Side-chain changes in a nanobody modeled against a WhiB family regulator

A phenylalanine in a loop of the target, a WhiB family transcriptional regulator from Corynebacterium, lies at the center of the site examined here. The binder is a nanobody (VHH). All structures and binding outcomes are computed, and none is measured.

Target sequence: MSAVMLTEVWQDRAKCLGRPVNDYDLAIGGWKDKRGRAAQLCQGCPVIAECAQDVLEMGVFGLVRAGIWFEGRAPIKQSKHPKTIRLRQLAEGADRG

Starting binder sequence: QVQLQESGGGLVQAGGSLRLSCAAAGRTSSIYKVGWFRQAPGKEREFVGTMRWSDGSTYYADSVKGRFIISRDNAKNTVYLQMNSLKPEDTAVYYCAALVPEEPYVFDTIYWGQGTQVTVSS

The two are predicted to dock like this:
């Protein structure tokens, strides 16, 4: 079969690697400030730009991605939505590494 | 892989009820959440609600809160959407989706069903 290249994938450098998925699900826990909590969870993540780009390409629902809480589906087709604007801003740094 | 198939759609009068099913197959033990979404003609696909696989906890969009109930039959790997007090505005194709994170990663793959039509007549 074609070699699955053991290339370094950006996910292996993510702050959330190995952590429980529940930590990133803000539908549980009764958080008063979900925006602040989402930002805190991903603060300092070295691959936040790559994460944002992945959300723009693949979508998400029900988890924090790139420091943003996505209760429902990411509104990536709504170009003026604040979360979409933020994702695009974050993704602009994808080439800096 | 996870495969999803919705069923139970149909025509119903306003004020009526309908129960949709989402049968999951494949690597169902890997599912973290199941969500229900809907898409009316000319509109973007809209979030309806979710249920976490492990404990059944649910969360709903404001537009359906109090009228729609998500439940699960663990033995059949089937998630239900009980729709009560239906309105013409609920007319849409309803989709289920499964969120499947891949350990050790939190990040997810989303699997979608094919959809089932719900039409609410006045």
């Amino acid at each position: 079969m074609s070699a699955v290249m053991l290339t370094e994938v950006w996910q292996d450098r993510a702050k959330c690697l190995g952590r429980p998925v529940n930590d990133y699900d803000l539908a549980i826990g009764g958080w008063k400030d979900k925006r602040g909590r989402a930002a805190q969870l991903c603060q300092g993540c070295p691959v936040i730009a790559e994460c944002a780009q992945d959300v723009l390409e693949m979508g998400v629902f029900g988890l924090v991605r790139a420091g943003i809480w996505f209760e429902g589906r990411a509104p990536i087709k709504q170009s003026k939505h604040p979360k979409t604007i933020r994702l695009r801003q974050l993704a602009e740094g994808a080439d800096r590494g | 892989q996870v495969q999803l198939q919705e069923s139970g759609g149909g025509l119903v009068q306003a004020g009526g009820s309908l129960r949709l099913s989402c049968a999951a197959a494949g690597r169902t033990s890997s599912i973290y959440k199941v969500g229900w979404f809907r898409q009316a003609p000319g509109k973007e696909r809209e979030f309806v609600g979710t249920m976490r696989w492990s404990d059944g906890s649910t969360y709903y969009a404001d537009s359906v809160k109090g009228r729609f109930i998500i439940s699960r039959d663990n033995a059949k790997n089937t998630v239900y959407l009980q729709m009560n007090s239906l309105k013409p505005e609920d007319t849409a194709v309803y989709y289920c989706a499964a969120l499947v994170p891949e350990e050790p990663y939190v990040f997810d793959t989303i699997y979608w069903g094919q959809g089932t039509q719900v039409t609410v007549s006045s």

Numbering is sequential along each chain and follows no antibody scheme. The central phenylalanine is target Phe61, surrounded at the start by binder Phe37, Thr50, Ala97, Leu99 and Ile110. The binder's CDR1 lies against target Asp25, and its CDR3 reaches target Trp10 to Gly18. Each mutant is built on and compared with the baseline, the best binder so far.

Model output for isoleucine in place of Tyr59 (CDR2) with phenylalanine in place of Leu99 (CDR3) shows greatly impaired binding. Tyr59 hydrogen-bonds to target Glu71, and Leu99 rests on target Phe61 and Leu63. The mutant has no reliable pose, and the two effects cannot be separated.

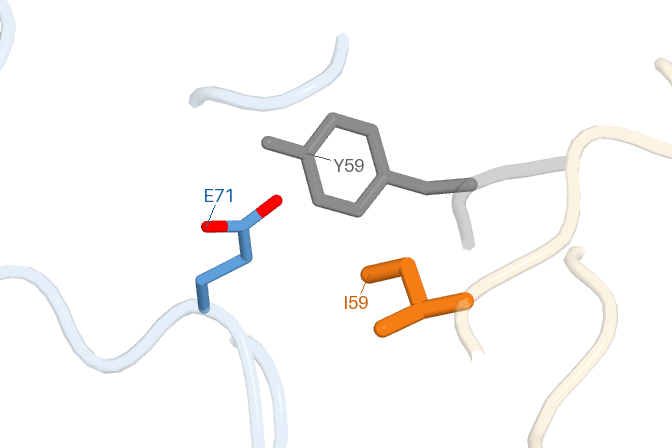
Isoleucine in place of Tyr59 near target Glu71, with the old side chain gray, the new one orange and target residues blue. Here and below, any dashes link polar atoms that lie close in one sampled model; only those that persist from model to model count as bonds in the text.

Modeling suggests that, with methionine in place of Leu99 alone, the binder loses much of its affinity. No dependable pose emerges. Both residues are hydrophobic, so the space beside target Phe61 and Leu63 may suit branched leucine better than a longer, flexible chain.

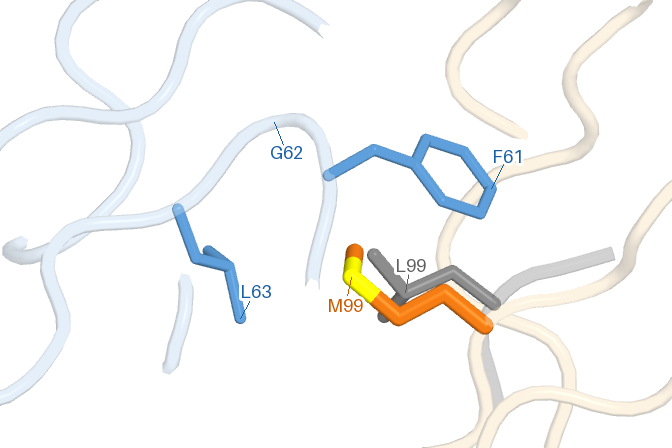
Methionine in place of Leu99, with target Phe61, Gly62 and Leu63.

Here arginine in place of Leu99 with asparagine in place of Asp108 (CDR3) sharply lowers predicted binding. The pair brings a charge to a hydrophobic contact and removes the salt bridge from Asp108 to target Arg65. Either could matter, and the pose is too uncertain to tell.

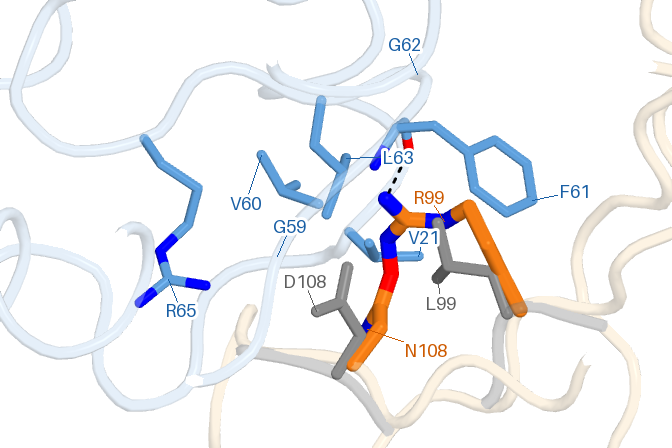
Arginine in place of Leu99 and asparagine in place of Asp108, with target Phe61, Leu63 and Arg65.

Once glycine in place of Lys33 (CDR1) and glycine in place of Ser57 (CDR2) are introduced, the modeled interaction weakens. Lys33 pairs with target Asp25 and hydrogen-bonds to the backbone of target Gly62, whereas Ser57 has no stable contact. The lysine is the likelier loss, though no trustworthy pose confirms this.

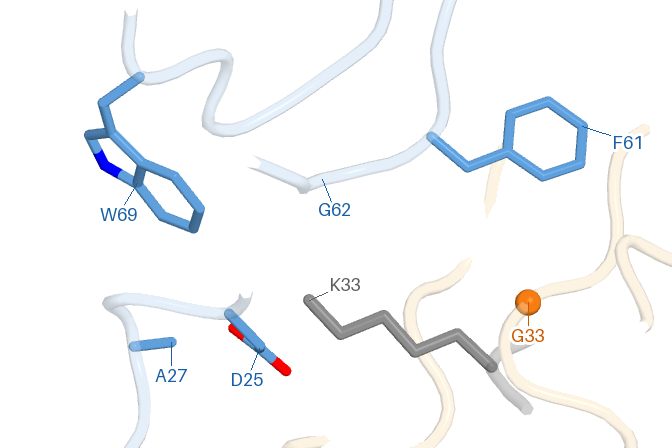
Glycine in place of Lys33, with target Asp25, Phe61 and Gly62.

In the predictions, serine in place of Tyr32 (CDR1) with arginine in place of Lys33 appears to compromise binding severely. Tyr32 covers target Val21 and Leu63 and hydrogen-bonds to target Asn22 and Asp25. Serine lacks that reach, and arginine keeps the charge in a bulkier form. The pose is unresolved, and the baseline is still the starting binder.

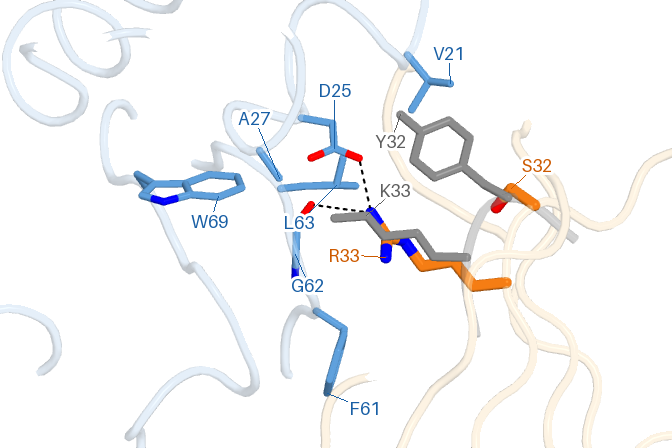
Serine in place of Tyr32 and arginine in place of Lys33, with target Val21, Asp25 and Leu63.

Model output for phenylalanine in place of Thr50 (CDR2) with valine in place of Pro101 (CDR3) shows improved binding. Thr50 lies against target Phe61, while the new ring only grazes target Gly62 and Glu71. Valine meets target Val21 as proline does. These contacts do not explain the gain. Both changes enter the baseline.

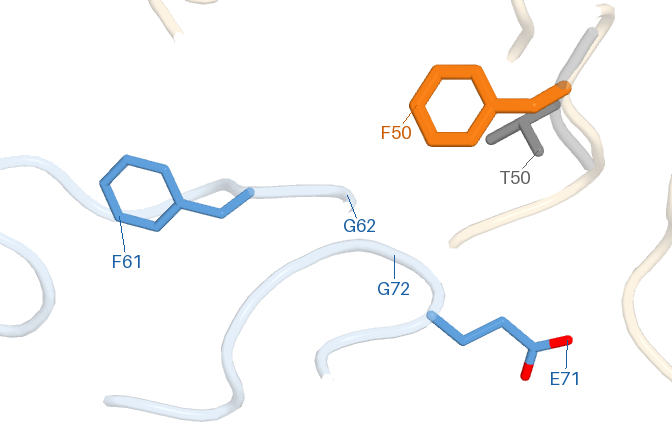
Phenylalanine in place of Thr50, with target Phe61, Gly62 and Glu71.

Modeling suggests that, with glutamine in place of Asp108, the binder retains roughly the same affinity. Aspartate touches target Leu63 and pairs with target Arg65, while glutamine makes no lasting contact. The salt bridge therefore seems to add little. The baseline keeps Asp108.

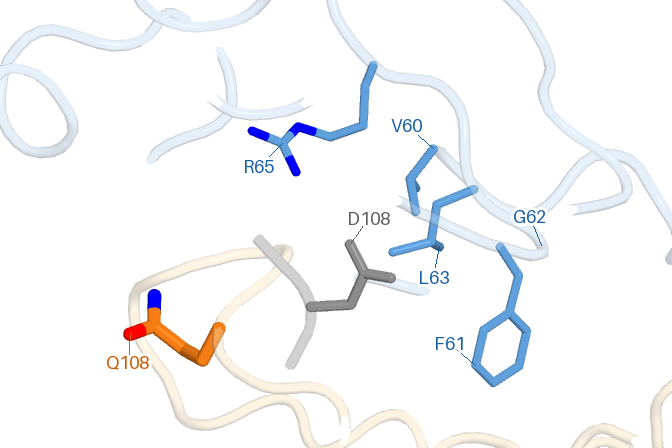
Glutamine in place of Asp108, with target Leu63 and Arg65.

Here arginine in place of Glu103 with glycine in place of Tyr105, both in CDR3, raises predicted binding. Glu103 has no regular partner, whereas arginine forms a salt bridge with target Asp12. Tyrosine's contacts with target Gln11, Asp12 and Leu17 give way to a main-chain hydrogen bond between glycine and target Arg19. Binder Val106 also gains target Leu63 and Arg65, suggesting that the loop resettles. Both changes are carried forward.

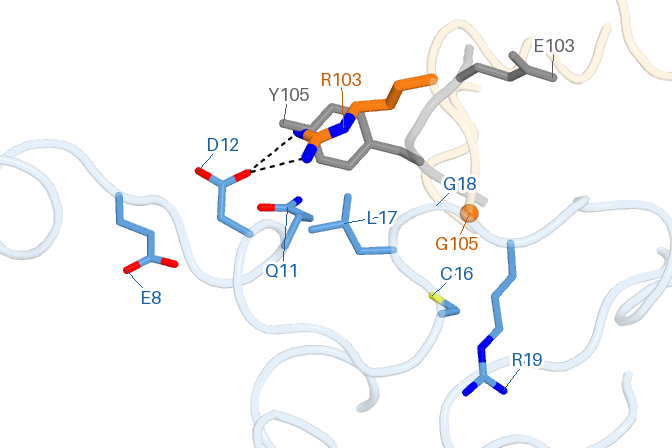
Arginine in place of Glu103 and glycine in place of Tyr105, with target Asp12, Leu17 and Arg19.

Once proline in place of Phe107 (CDR3) is introduced, the modeled interaction weakens greatly. The phenyl ring fits against target Gln11, Ala14, Cys16 and Leu17. Proline meets target Leu63 and Arg65 instead, and binder Val106 loses target Tyr24 and Leu63. The mutant probably both vacates a largely nonpolar patch and distorts the loop.

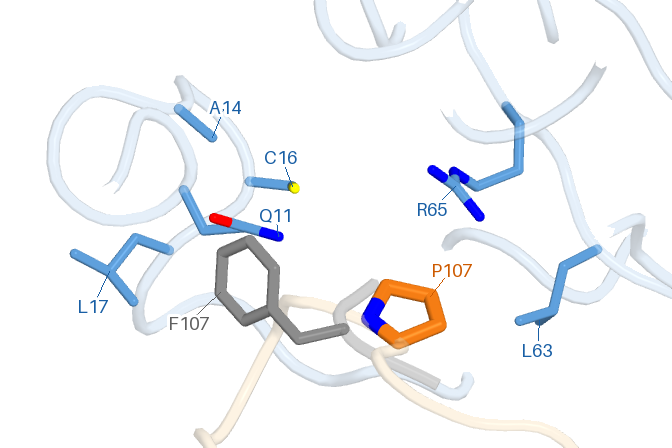
Proline in place of Phe107, with target Ala14, Cys16, Leu17 and Arg65.

In the predictions, glycine in place of Arg52 (CDR2) with glycine in place of Pro104 (CDR3) appears to compromise binding badly. Arg52's salt bridge to target Asp25 and its packing on target Ile28 disappear. Pro104 bonds main chain to main chain with target Gly18, which the more flexible glycine merely brushes. Either loss could be responsible.

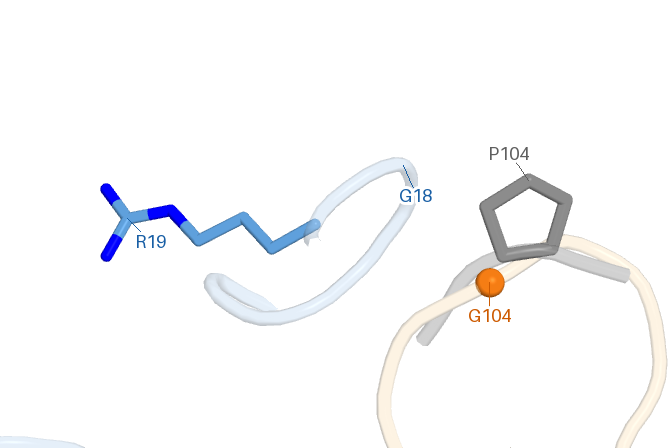
Glycine in place of Pro104, with target Gly18 and Arg19.

Model output for phenylalanine in place of Tyr59 with tyrosine in place of Ile110 (CDR3) shows strongly impaired binding. The first change removes a hydroxyl beside target Glu71. The second may crowd target Gly59, Val60 and Phe61, where isoleucine sits. With no credible pose, the cause stays open.

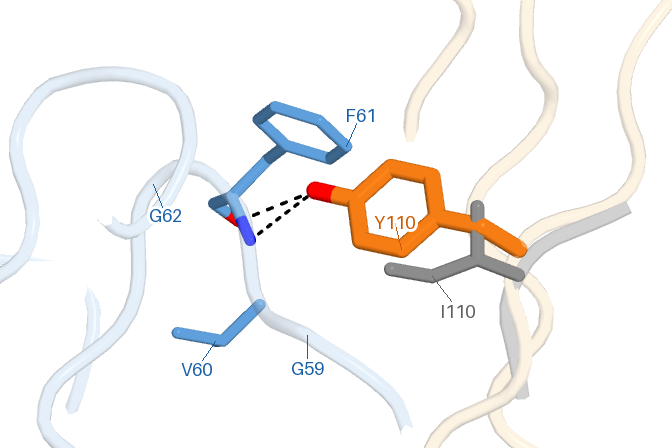
Tyrosine in place of Ile110, with target Gly59, Val60 and Phe61.

Modeling suggests that, with glycine in place of Leu99 and isoleucine in place of Asp108, the binder keeps about the same affinity. Glycine loses target Leu63 and scarcely reaches target Phe61. Isoleucine gives up the salt bridge to target Arg65 but packs against Phe61, perhaps compensating for the missing leucine. Neither change is kept.

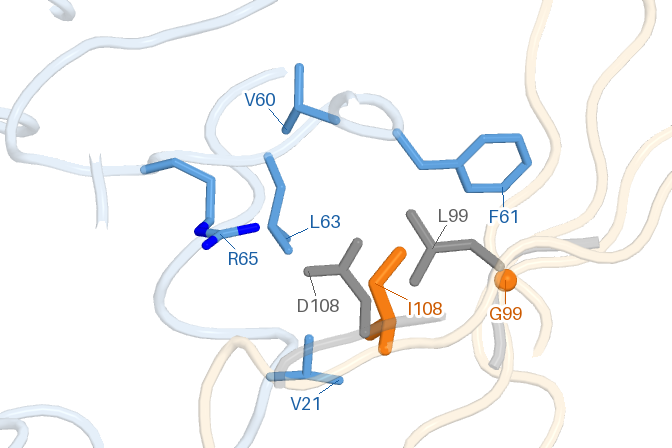
Glycine in place of Leu99 and isoleucine in place of Asp108, with target Phe61, Leu63 and Arg65.

Here glutamate in place of Gly105 with threonine in place of Val106 (CDR3) lowers predicted binding steeply. Glutamate touches target Leu17 but lacks the main-chain bond to target Arg19. The more polar threonine holds none of valine's contacts with target Cys16, Tyr24, Leu63 and Arg65. Binder Arg103 also loses target Asp12, so the disturbance seems to spread along the loop.

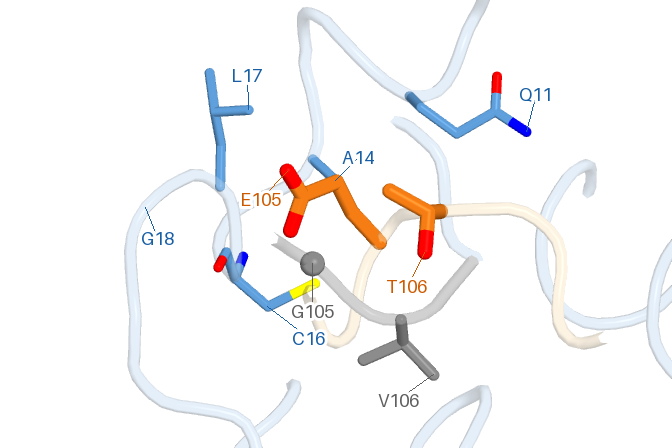
Glutamate in place of Gly105 and threonine in place of Val106, with the old binder laid onto the new pose near target Cys16 and Leu17.

Once tyrosine in place of Gly105 is introduced, restoring the starting residue, the modeled interaction weakens. Tyrosine regains target Gln11, Asp12 and Leu17, but the main-chain bond to target Arg19 and binder Arg103's salt bridge to Asp12 are lost. Glycine thus contributes in its own right, possibly by leaving room for the arginine.

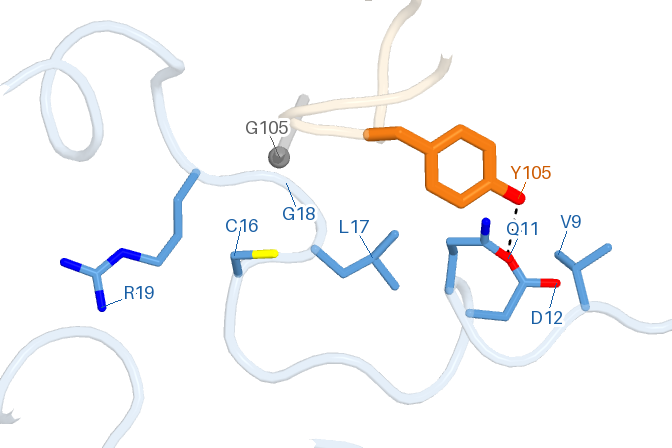
Tyrosine in place of Gly105, with target Gln11, Asp12, Leu17 and Arg19.

In the predictions, valine in place of Tyr59 appears to be neutral. The hydrogen bond to target Glu71 goes, leaving only faint contact with it and target Ala27. That bond seems dispensable, which points tentatively to positions 99 and 110 in the earlier paired changes involving Tyr59. The baseline keeps tyrosine.

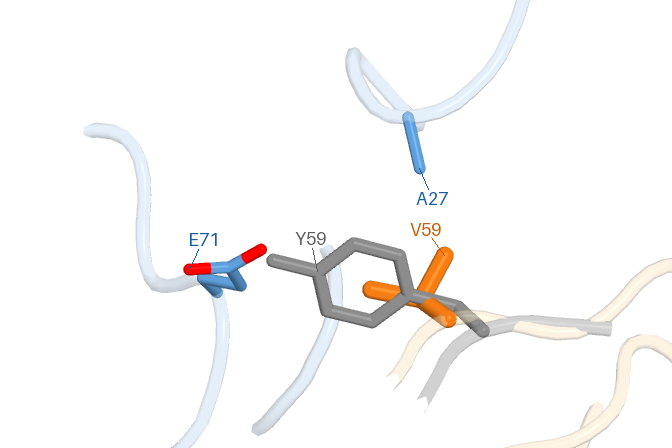
Valine in place of Tyr59, with target Ala27 and Glu71.

Model output for tyrosine in place of Asp108 shows greatly improved binding. Aspartate reaches only target Leu63 and Arg65. Tyrosine packs against both, extends to target Met58 and Val60, and hydrogen-bonds to Arg65 and the backbone of target Gly59. A ring with a polar tip appears to suit this mixed surface better than a charge does. Binder Glu44 also gains a salt bridge to target Arg73. Tyr108 joins the baseline.

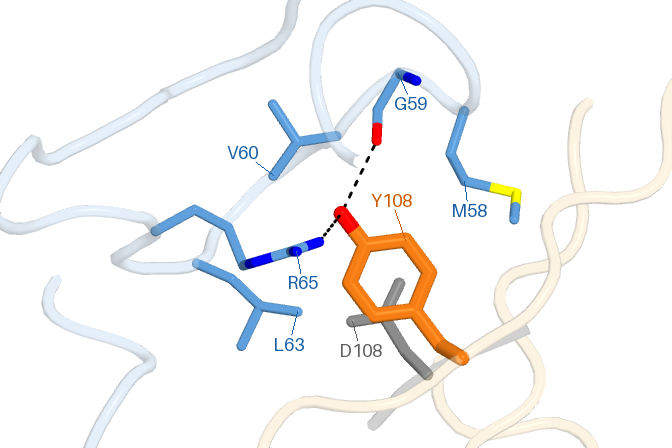
Tyrosine in place of Asp108, with target Met58, Gly59, Val60, Leu63 and Arg65.

Modeling suggests that, with methionine in place of Val34 (CDR1) and proline in place of Phe107, the binder loses a great deal of affinity. Valine and methionine alike only skim target Phe61. Proline keeps target Gln11 but abandons target Trp10, Ala14, Cys16 and Leu17. Its earlier effect alone makes it the probable cause.

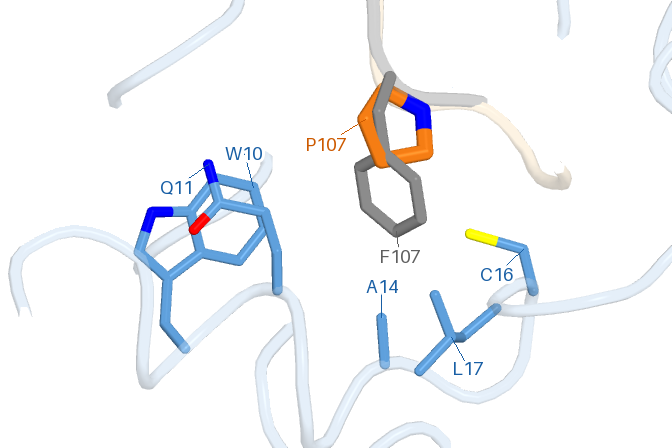
Proline in place of Phe107, with target Trp10, Gln11, Ala14, Cys16 and Leu17.

Here threonine in place of Gly105 with valine in place of Phe107 lowers predicted binding. Threonine adds hydrogen bonds to the target backbone at Cys16 and Val21 and packs on target Tyr24. Valine retains only target Gln11, while binder Val106 shifts onto target Trp10 and Ala14. The rearranged loop may only partly replace the ring, though neither change is isolated.

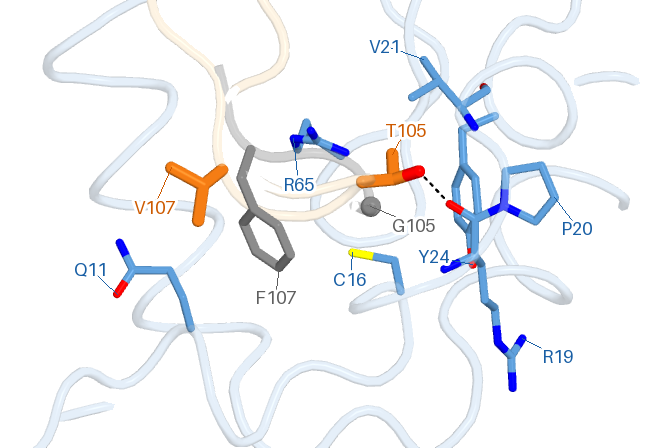
Threonine in place of Gly105 and valine in place of Phe107, with target Gln11, Cys16, Val21 and Tyr24.

The best binder overall carries Phe50, Val101, Arg103, Gly105 and Tyr108. It has a confidently modeled interface and is predicted to bind far better than the starting design.

Final binder sequence: QVQLQESGGGLVQAGGSLRLSCAAAGRTSSIYKVGWFRQAPGKEREFVGFMRWSDGSTYYADSVKGRFIISRDNAKNTVYLQMNSLKPEDTAVYYCAALVVERPGVFYTIYWGQGTQVTVSS

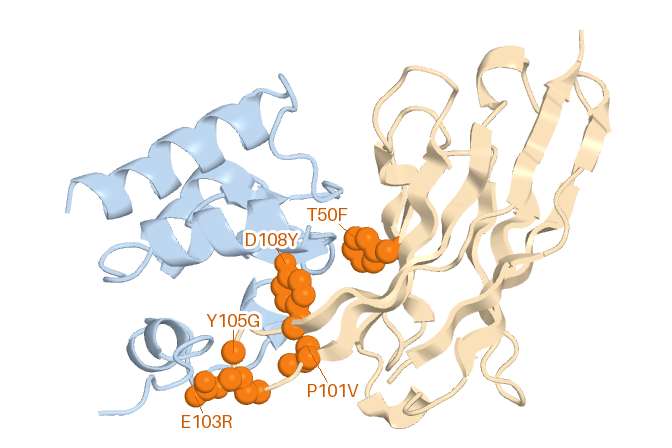
The final complex, with the target pale blue, the binder pale orange and side chains that differ from the start as orange spheres.

The predictions favor hydrophobic cover for target Phe61 and its neighbors, supplied by binder Phe37, Phe47, Phe50, Leu99 and Ile110. The clearest preferences are for tyrosine at binder position 108, between target Met58 and Arg65, and phenylalanine at 107, against the stretch from target Trp10 to Leu17. Glycine at 105 with arginine at 103 suits target Arg19 and Asp12. Binder Tyr32, Lys33 and Arg52 around target Asp25, along with Pro104 and nonpolar Val106, seem worth keeping, although each is changed only in a pair.

The predictions disfavor proline at binder position 107, methionine at 99 and tyrosine at 105 alongside Arg103. Paired changes also caution against larger residues at 99 and 110. Polar links from binder Tyr59 to target Glu71 and from Asp108 to target Arg65 appear expendable, so close packing is the better guide at position 108.